# Substitutions in a nanobody against a plasmid stabilization system protein

The target was a plasmid stabilization system protein from Bacteria candidate phyla.

Target sequence: MRESKSVEYSNQFTKQLKKASIKIKKAFLRRRQLFIQNPQHPLLKNHSLVGELAGLSSFNVTGDWRAVFKEEINKITFVALGTHSQLYR

Starting nanobody, numbered sequentially like the target: QVQLVESGGGSVQAGGSLRLSCAASGSISSFLFMAWFRQAPGKGREGVAVINKSPNYADAVKGRFTISQDNAKNTLYLQMNSLKPEDTAMYYCAATKYLPLGGRLLLAESYQYWGQGTQVTVSS

Modelled complex:
Amino acid sequence: MRESKSVEYSNQFTKQLKKASIKIKKAFLRRRQLFIQNPQHPLLKNHSLVGELAGLSSFNVTGDWRAVFKEEINKITFVALGTHSQLYR
Amino acid sequence: QVQLVESGGGSVQAGGSLRLSCAASGSISSFLFMAWFRQAPGKGREGVAVINKSPNYADAVKGRFTISQDNAKNTLYLQMNSLKPEDTAMYYCAATKYLPLGGRLLLAESYQYWGQGTQVTVSS
Repeated sequence: MRESKSVEYSNQFTKQLKKASIKIKKAFLRRRQLFIQNPQHPLLKNHSLVGELAGLSSFNVTGDWRAVFKEEINKITFVALGTHSQLYR
Repeated sequence: QVQLVESGGGSVQAGGSLRLSCAASGSISSFLFMAWFRQAPGKGREGVAVINKSPNYADAVKGRFTISQDNAKNTLYLQMNSLKPEDTAMYYCAATKYLPLGGRLLLAESYQYWGQGTQVTVSS
């Protein structure tokens, strides 16, 4: 429970975050902190992805923006950031 | 620099089996997705199978082919059973560290790293 996982960011995610508006950057940081403290918090709508994206998960950042991540035993890697339509189409 | 090397191709009669291997120079756990593609003469590269946690297959091979990986051996596999003449192609191993935005994982444009291929020939 109190044991933290390491958090990593893919190059793709980092570029997407750098391009995002300040509103989205701040929202992501708040939701990441919430995710670290309580990954099942209702605001996150954290869920596993299906189909070809099985093995990845996402949580809500704000509006239709999502953060996509891969969760391993000791590590979370954020792999993509974008709107629902940008990520999934 | 990442290098992918396929092996295990060859000639078999229809109904036969082959197992392809793809050895990676770096850790395969660093990839987000790995896949097998194939290219028949006069055609483009088409996706065959992709794996992350769960496999996904092209309809043409579903139930006959199995993709798997062994992280300890740093190797991706494709078990091909019930082979048909239409499976004749050059088979390629592919990998990516990126999530393809709006794209499909069985599309060649979604992959950054490619092997040189191994030939599979299925005679009737």

All structures and effects on binding were predicted by a computer model rather than measured.

## Tyr98→Phe and Leu99→Glu

This CDR3 mutant scored far below the starting design, which remained the running best. Originally, the binder's Tyr98 packed against target Gln12, while Leu99 touched target Ala80 and hydrogen-bonded to Gln12 through its backbone. The mutant could not be placed with confidence. Burying a charged glutamate at a nonpolar contact may have been costly.

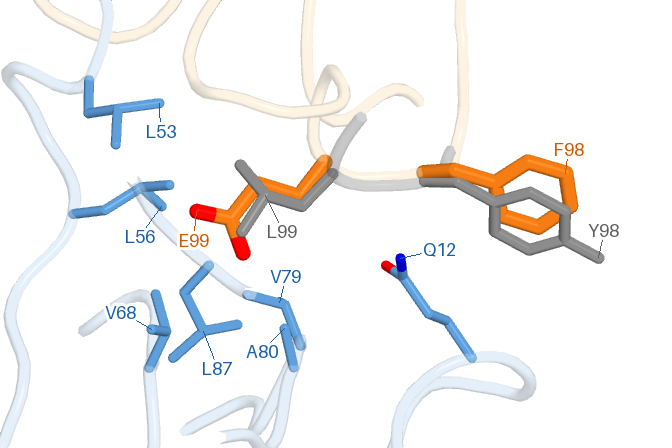
Leu99→Glu and Tyr98→Phe, overlaid on the earlier pose near target Gln12 and Ala80, with old side chains gray, new ones orange and target residues blue. Each close-up shows one of several predicted models, with close polar atoms joined by dashes; the discussion ignores those that don't recur across predictions.

## Leu32→Ile and Asn52→Ser

Substituting these CDR1 and CDR2 residues gave a score below the running best. Leu32 had rested on target Val79, and Asn52 had hydrogen-bonded to target Lys70 and the Ala54 backbone. No reliable pose emerged. Serine may have been too short for those bonds, or isoleucine's branching may have fitted poorly.

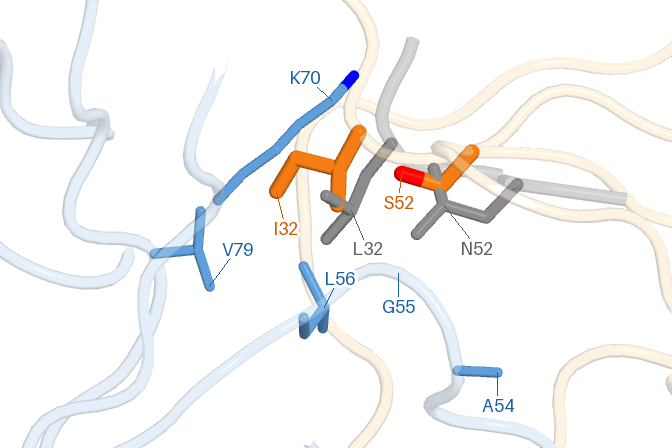
Asn52→Ser and Leu32→Ile beside target Ala54, Lys70 and Val79.

## Asn52→Asp and Leu99→Tyr

The mutant scored below the running best, and its position on the target was uncertain. Unlike asparagine, aspartate cannot donate a side-chain hydrogen bond, which might have mattered near the target's Ala54 backbone. Tyrosine, meanwhile, brought a polar hydroxyl to the leucine's site against target Ala80.

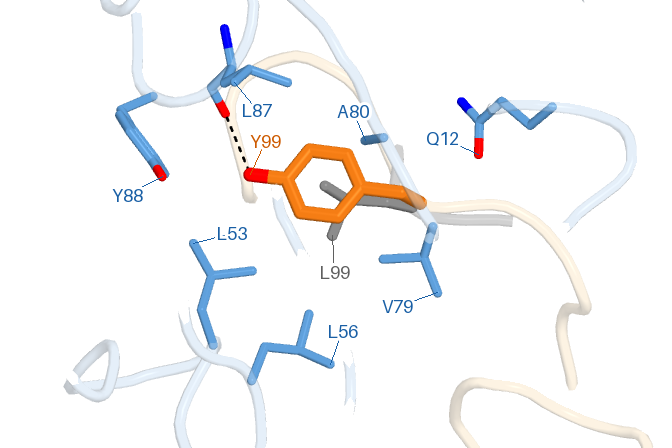
Leu99→Tyr among target Leu53, Leu56, Ala80 and Leu87.

## Asn52→Asp and Gly102→Arg

With these substitutions the score fell far below the running best. The binder's Gly102 had only grazed the target's last residues, Gln86 to Arg89. Arginine would add bulk and positive charge near Arg89, but without a dependable structure, its effect could not be separated from the aspartate's.

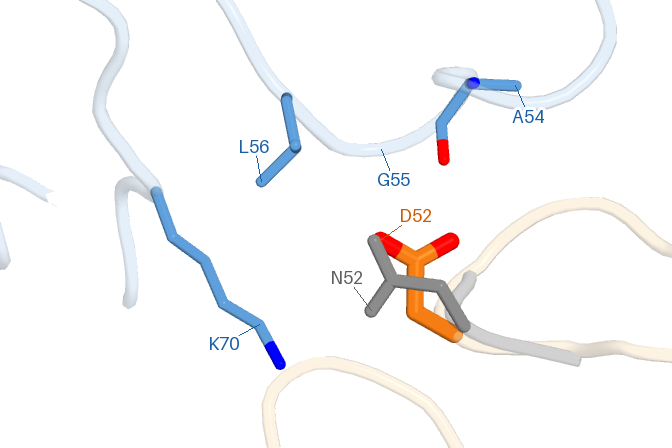
Asn52→Asp near target Ala54, Gly55 and Lys70.

## Pro100→Lys, Arg104→Ile and Leu106→Ile

This triple CDR3 mutant scored far below the running best and had no well-defined binding mode. The original contacts were too slight to explain this: Pro100 brushed target Leu87, and the other two brushed target Glu52. Removing the rigid proline may have altered the loop's shape.

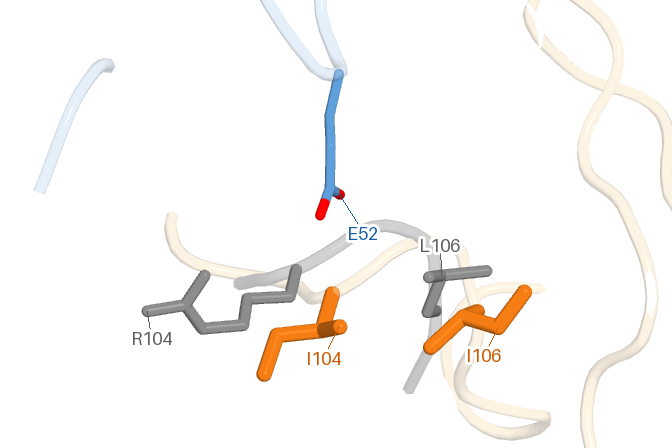
Arg104→Ile and Leu106→Ile near target Glu52.

## Ser54→Trp and Leu99→Ser

Together these substitutions scored far below the running best. Ser54, in CDR2, had scarcely met target Ala54, and the mutant's placement was unresolved. Tryptophan may have crowded that spot, while serine at binder position 99 offered little to replace leucine's nonpolar packing on target Ala80.

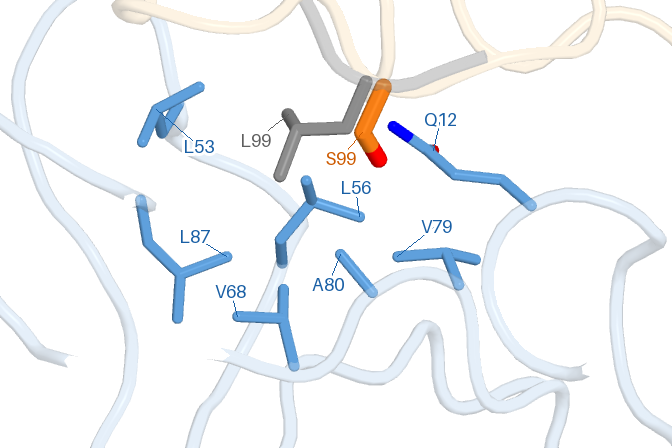
Leu99→Ser overlaid on the earlier pose, near target Gln12 and Ala80.

## Tyr98→Asp and Leu99→Phe

This mutant scored far above the starting design and became the running best. Asp98 still packed against target Gln12, and Phe99 kept the backbone hydrogen bond to it. Where leucine had packed only on Ala80, the ring reached target Leu53, Leu56, Val68, Ala80, Leu87 and Tyr88. The binder's Pro100 also settled against Leu53.

These target residues formed a hydrophobic pocket assembled from loops, strands and a helix. Filling it with a large nonpolar ring was the likeliest source of the gain, although the two substitutions were not tested separately.

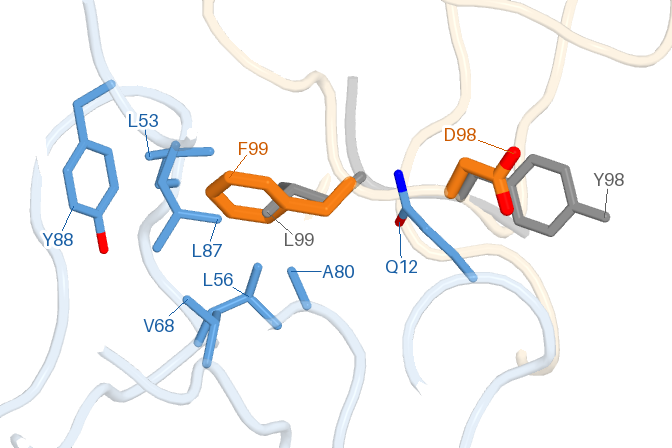
Leu99→Phe and Tyr98→Asp with target Gln12, Leu53, Leu56, Val68, Ala80, Leu87 and Tyr88.

## Leu32→Phe, Lys53→Arg and Phe99→Leu

The combination scored far below the new running best. Phe32 retained the contact with target Val79, while Arg53, in CDR2, kept target Gly55 but lost Ala54. Leu99 no longer reached target Val68, Leu87 or Tyr88, and Pro100 left target Leu53. The emptier pocket supported the case for phenylalanine, though the other substitutions may have contributed.

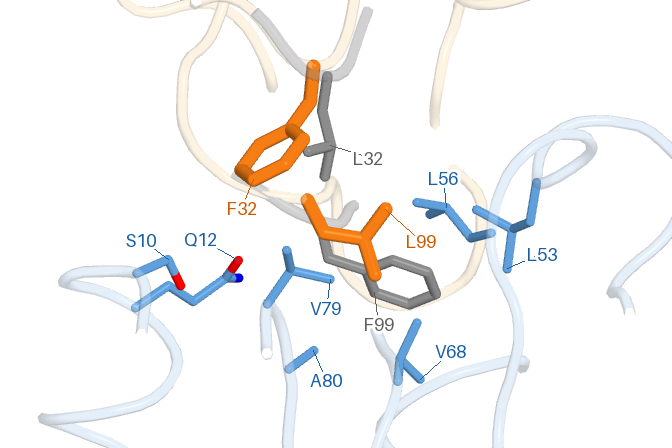
Phe99→Leu and Leu32→Phe near target Leu53, Leu56, Val68, Val79 and Ala80.

## Pro55→Gly, Asn56→His and Leu105→Pro

This mutant scored above the running best and replaced it. In CDR2, Asn56 had packed only on target Glu52; His56 also packed on Gly51 and hydrogen-bonded to its backbone. In CDR3, Pro105 added target Leu53 to the Glu52 contact leucine had made. Neither residue at binder position 55 touched the target steadily.

Nearby, the backbone hydrogen bond with target Leu87 passed from the binder's Gly102 to Gly103, and Leu101 lost its packing on Leu87. A closer fit around the target's Gly51–Leu53 loop plausibly outweighed that loss.

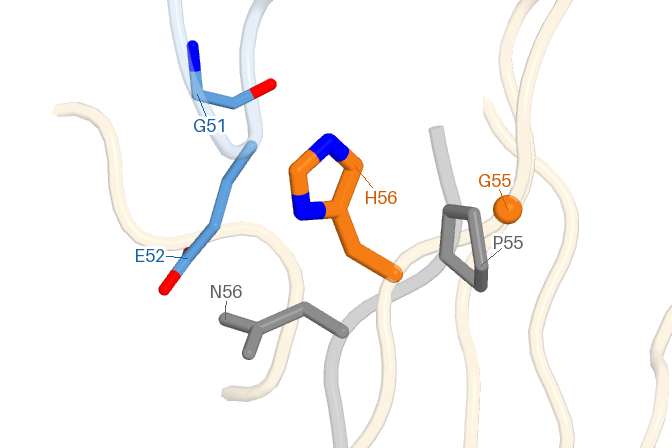
Asn56→His and Pro55→Gly near target Gly51 and Glu52.

## Gly102→Tyr and Gly103→Ile

Replacing both CDR3 glycines put the score far below the running best. Tyr102 packed on target Gln86 and Arg89 and hydrogen-bonded to the latter. Ile103 kept the backbone bond with target Leu87 and reached Leu53, Val68 and Ala80, while the binder's Asp98 gained hydrogen bonds to target Ser10 and Asn11.

However, Phe99 lost its bond to target Gln12 and its packing on Leu53 and Leu56. Isoleucine apparently competed for the same pocket, so the new contacts came at the expense of established ones.

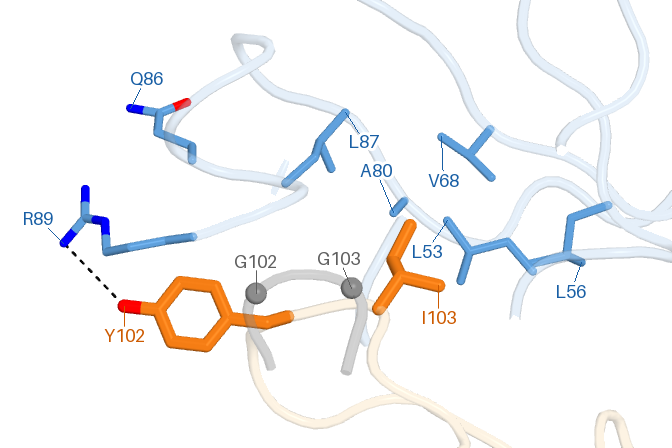
Gly103→Ile and Gly102→Tyr with target Leu53, Val68, Ala80, Gln86, Leu87 and Arg89.

## Asn52→Met and Gly103→Tyr

The mutant scored far below the running best and yielded no trustworthy complex. Methionine could not be expected to reproduce Asn52's hydrogen bond to target Lys70. Tyrosine at binder position 103, where glycine had bonded to the target's Leu87 backbone, may have crowded the pocket as isoleucine seemed to.

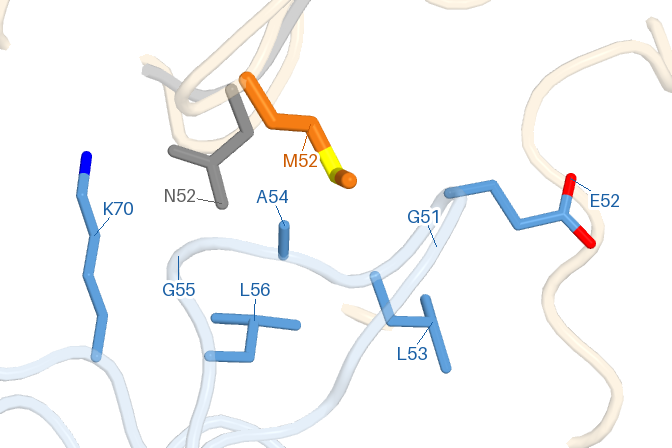
Asn52→Met near target Ala54, Gly55, Leu56 and Lys70.

## Ser30→Asp and Arg104→Asn

These substitutions scored about level with the running best and were not kept. Position 30, in CDR1, made no steady contact either way, and Asn104 gave up only a glancing touch on target Glu52. The binder's Asn52 traded its bond to target Lys70 for one to the Ala54 backbone, and Gly102 gained a backbone bond with target Arg89. Both substituted sites appeared peripheral.

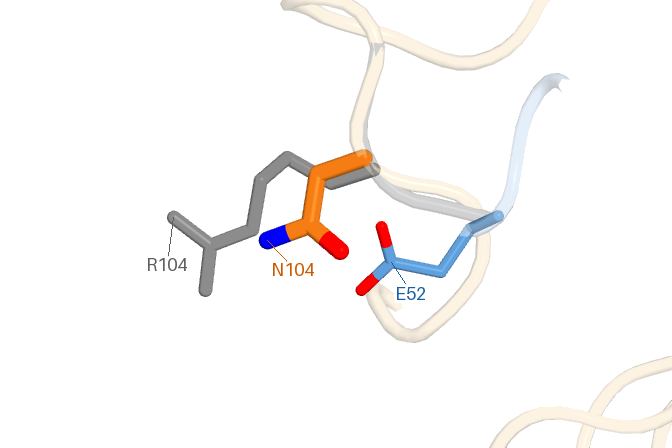
Arg104→Asn near target Glu52.

## His56→Arg and Gly102→Val

Here the score came in below the running best. Arg56 preserved histidine's contacts with target Gly51 and Glu52, and Val102 packed on target Arg89, so the contacts did not explain the decline. Valine may have restricted a backbone conformation that glycine adopts easily.

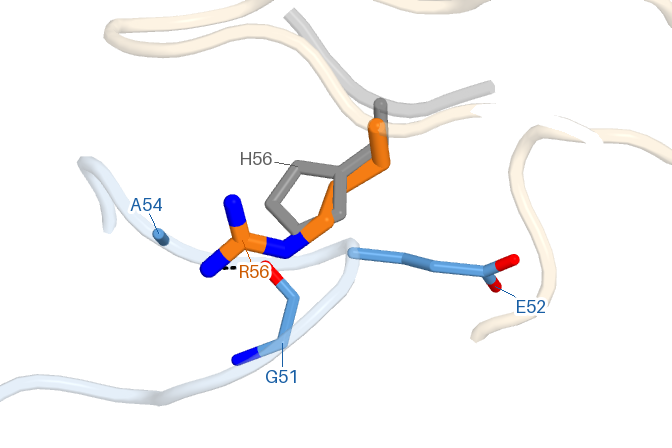
His56→Arg beside target Gly51, Glu52 and Ala54.

## Asn52→Arg and Leu106→Arg

The double arginine mutant scored above the running best and was carried forward. Where Leu106 had only skimmed target Glu52, Arg106 formed a salt bridge with it. Arg52 exchanged the hydrogen bond to target Lys70 for bonds to the Ala54 and Gly55 backbone, and packed on Gly55 and Leu56, although its positive charge lay close to Lys70.

The binder's Val50 also met target Glu52, and Gly102 formed a backbone bond with target Arg89. Pairing the glutamate with an opposite charge offered one plausible explanation for the gain.

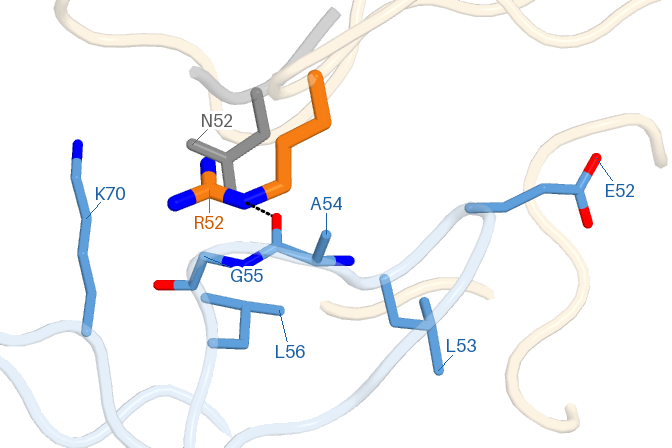
Asn52→Arg beside target Ala54, Gly55, Leu56 and Lys70.

## Phe33→Leu, Pro100→Leu and Gly102→Leu

Three leucines took the score far below the running best and left the pose in doubt. Phe33, in CDR1, had covered target Leu53 and Leu56, Pro100 had packed on Leu53, and Gly102 had bonded to the target's Arg89 backbone. Leucine is nonpolar, but probably could not stand in for a flat ring, a rigid proline and a flexible glycine at once.

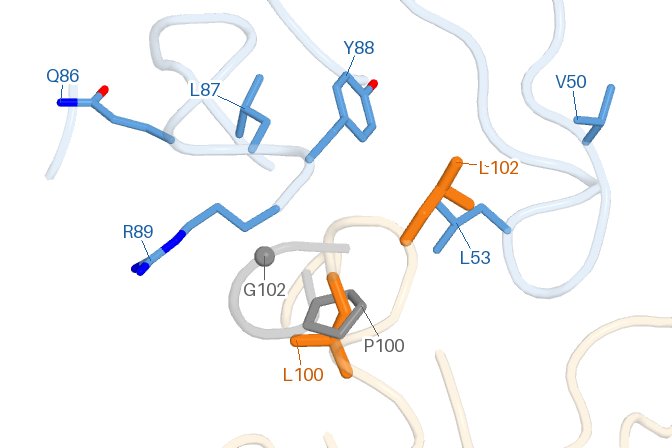
Gly102→Leu and Pro100→Leu overlaid on the earlier pose, near target Leu53, Leu87 and Arg89.

## Arg52→Asn and Asp98→Asn

This mutant scored roughly the same as the running best, which stayed in place. Asn52 kept the bond to the target's Ala54 backbone but lost arginine's contacts with Gly55 and Leu56, along with the like charge near Lys70. Asn98 still packed on target Gln12, and Arg106 gained packing on target Glu52. Neither replaced charge seemed essential, suggesting that the earlier gain owed more to Arg106 than to Arg52.

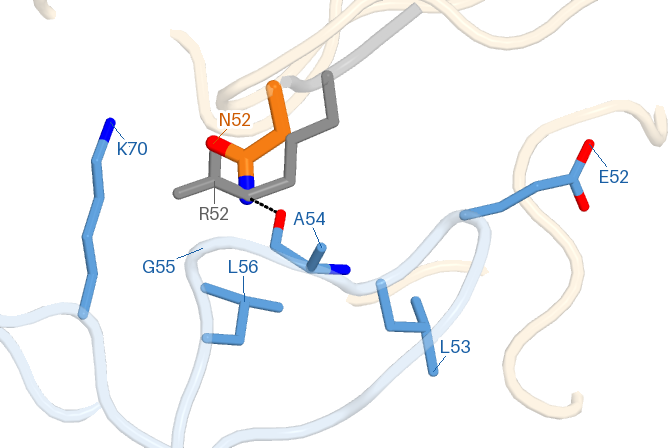
Arg52→Asn near target Ala54, Gly55, Leu56 and Lys70.

## Leu32→Tyr, Phe33→Thr and Phe99→Tyr

The resulting mutant scored far below the running best, with no convincing placement. All three binder residues had made nonpolar contacts: Leu32 with target Val79, Phe33 with Leu53 and Leu56, and Phe99 with the pocket. Each substitution introduced a hydroxyl that may have been costly to bury, and threonine also removed a ring.

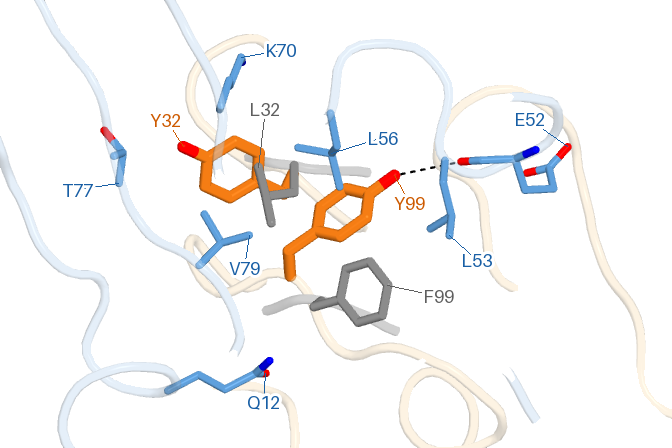
Phe99→Tyr and Leu32→Tyr near target Leu53, Leu56 and Val79.

## Phe99→Met, Pro100→Ile and Gly102→Glu

This CDR3 mutant scored far below the running best and could not be positioned reliably. Flexible methionine may have filled the pocket less well than phenylalanine. The other substitutions removed the proline on target Leu53 and the glycine bonded to target Arg89, perhaps reshaping the loop.

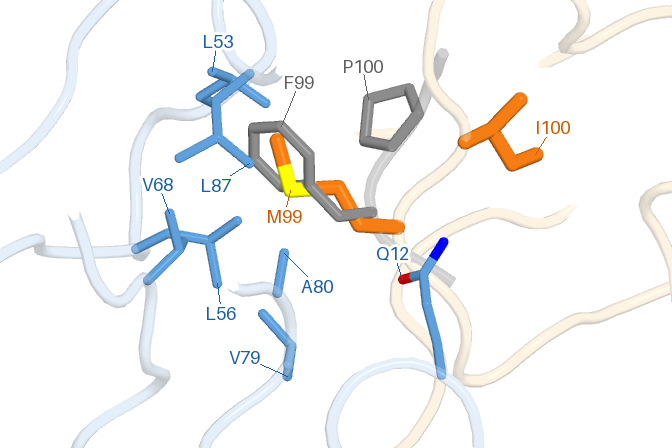
Phe99→Met and Pro100→Ile near target Leu53, Leu56, Val68 and Ala80.

## The final design and the target's preferences

The best design overall carried Asn52→Arg, Pro55→Gly, Asn56→His, Tyr98→Asp, Leu99→Phe, Leu105→Pro and Leu106→Arg. It scored far above the starting design, with a confidently predicted interface.

Final sequence: QVQLVESGGGSVQAGGSLRLSCAASGSISSFLFMAWFRQAPGKGREGVAVIRKSGHYADAVKGRFTISQDNAKNTLYLQMNSLKPEDTAMYYCAATKDFPLGGRPRLAESYQYWGQGTQVTVSS

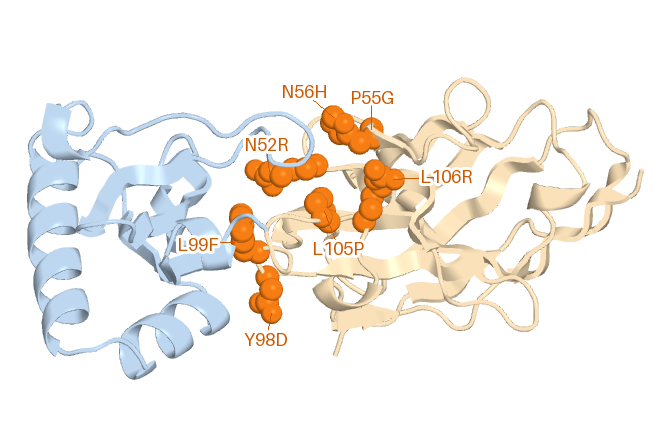
The final complex, with the target pale blue, the binder pale orange and side chains that differ from the start as orange spheres.

The predictions favored, above all, phenylalanine at binder position 99, filling the pocket of target Leu53, Leu56, Val68, Ala80, Leu87 and Tyr88 while its backbone bonded to Gln12. Nonpolar Leu32, Phe33 and Pro100 supported it by covering target Val79, Leu53 and Leu56. Glycines at binder positions 102 and 103 were preferred for the backbone bonds to target Arg89 and Leu87.

Along the target's Gly51–Gly55 loop, the predictions favored His56 and Pro105 for close packing, a positive Arg106 opposite Glu52, and a hydrogen-bonding arginine or asparagine at binder position 52. Binder positions 30, 98 and 104 appeared more tolerant.

Because substitutions always came in groups, individual effects remained inferences. With that caution, the predictions argued against smaller or more polar residues at binder position 99, replacing Leu32, Phe33 or Pro100, and adding side chains at 102 or 103, even where they made new contacts.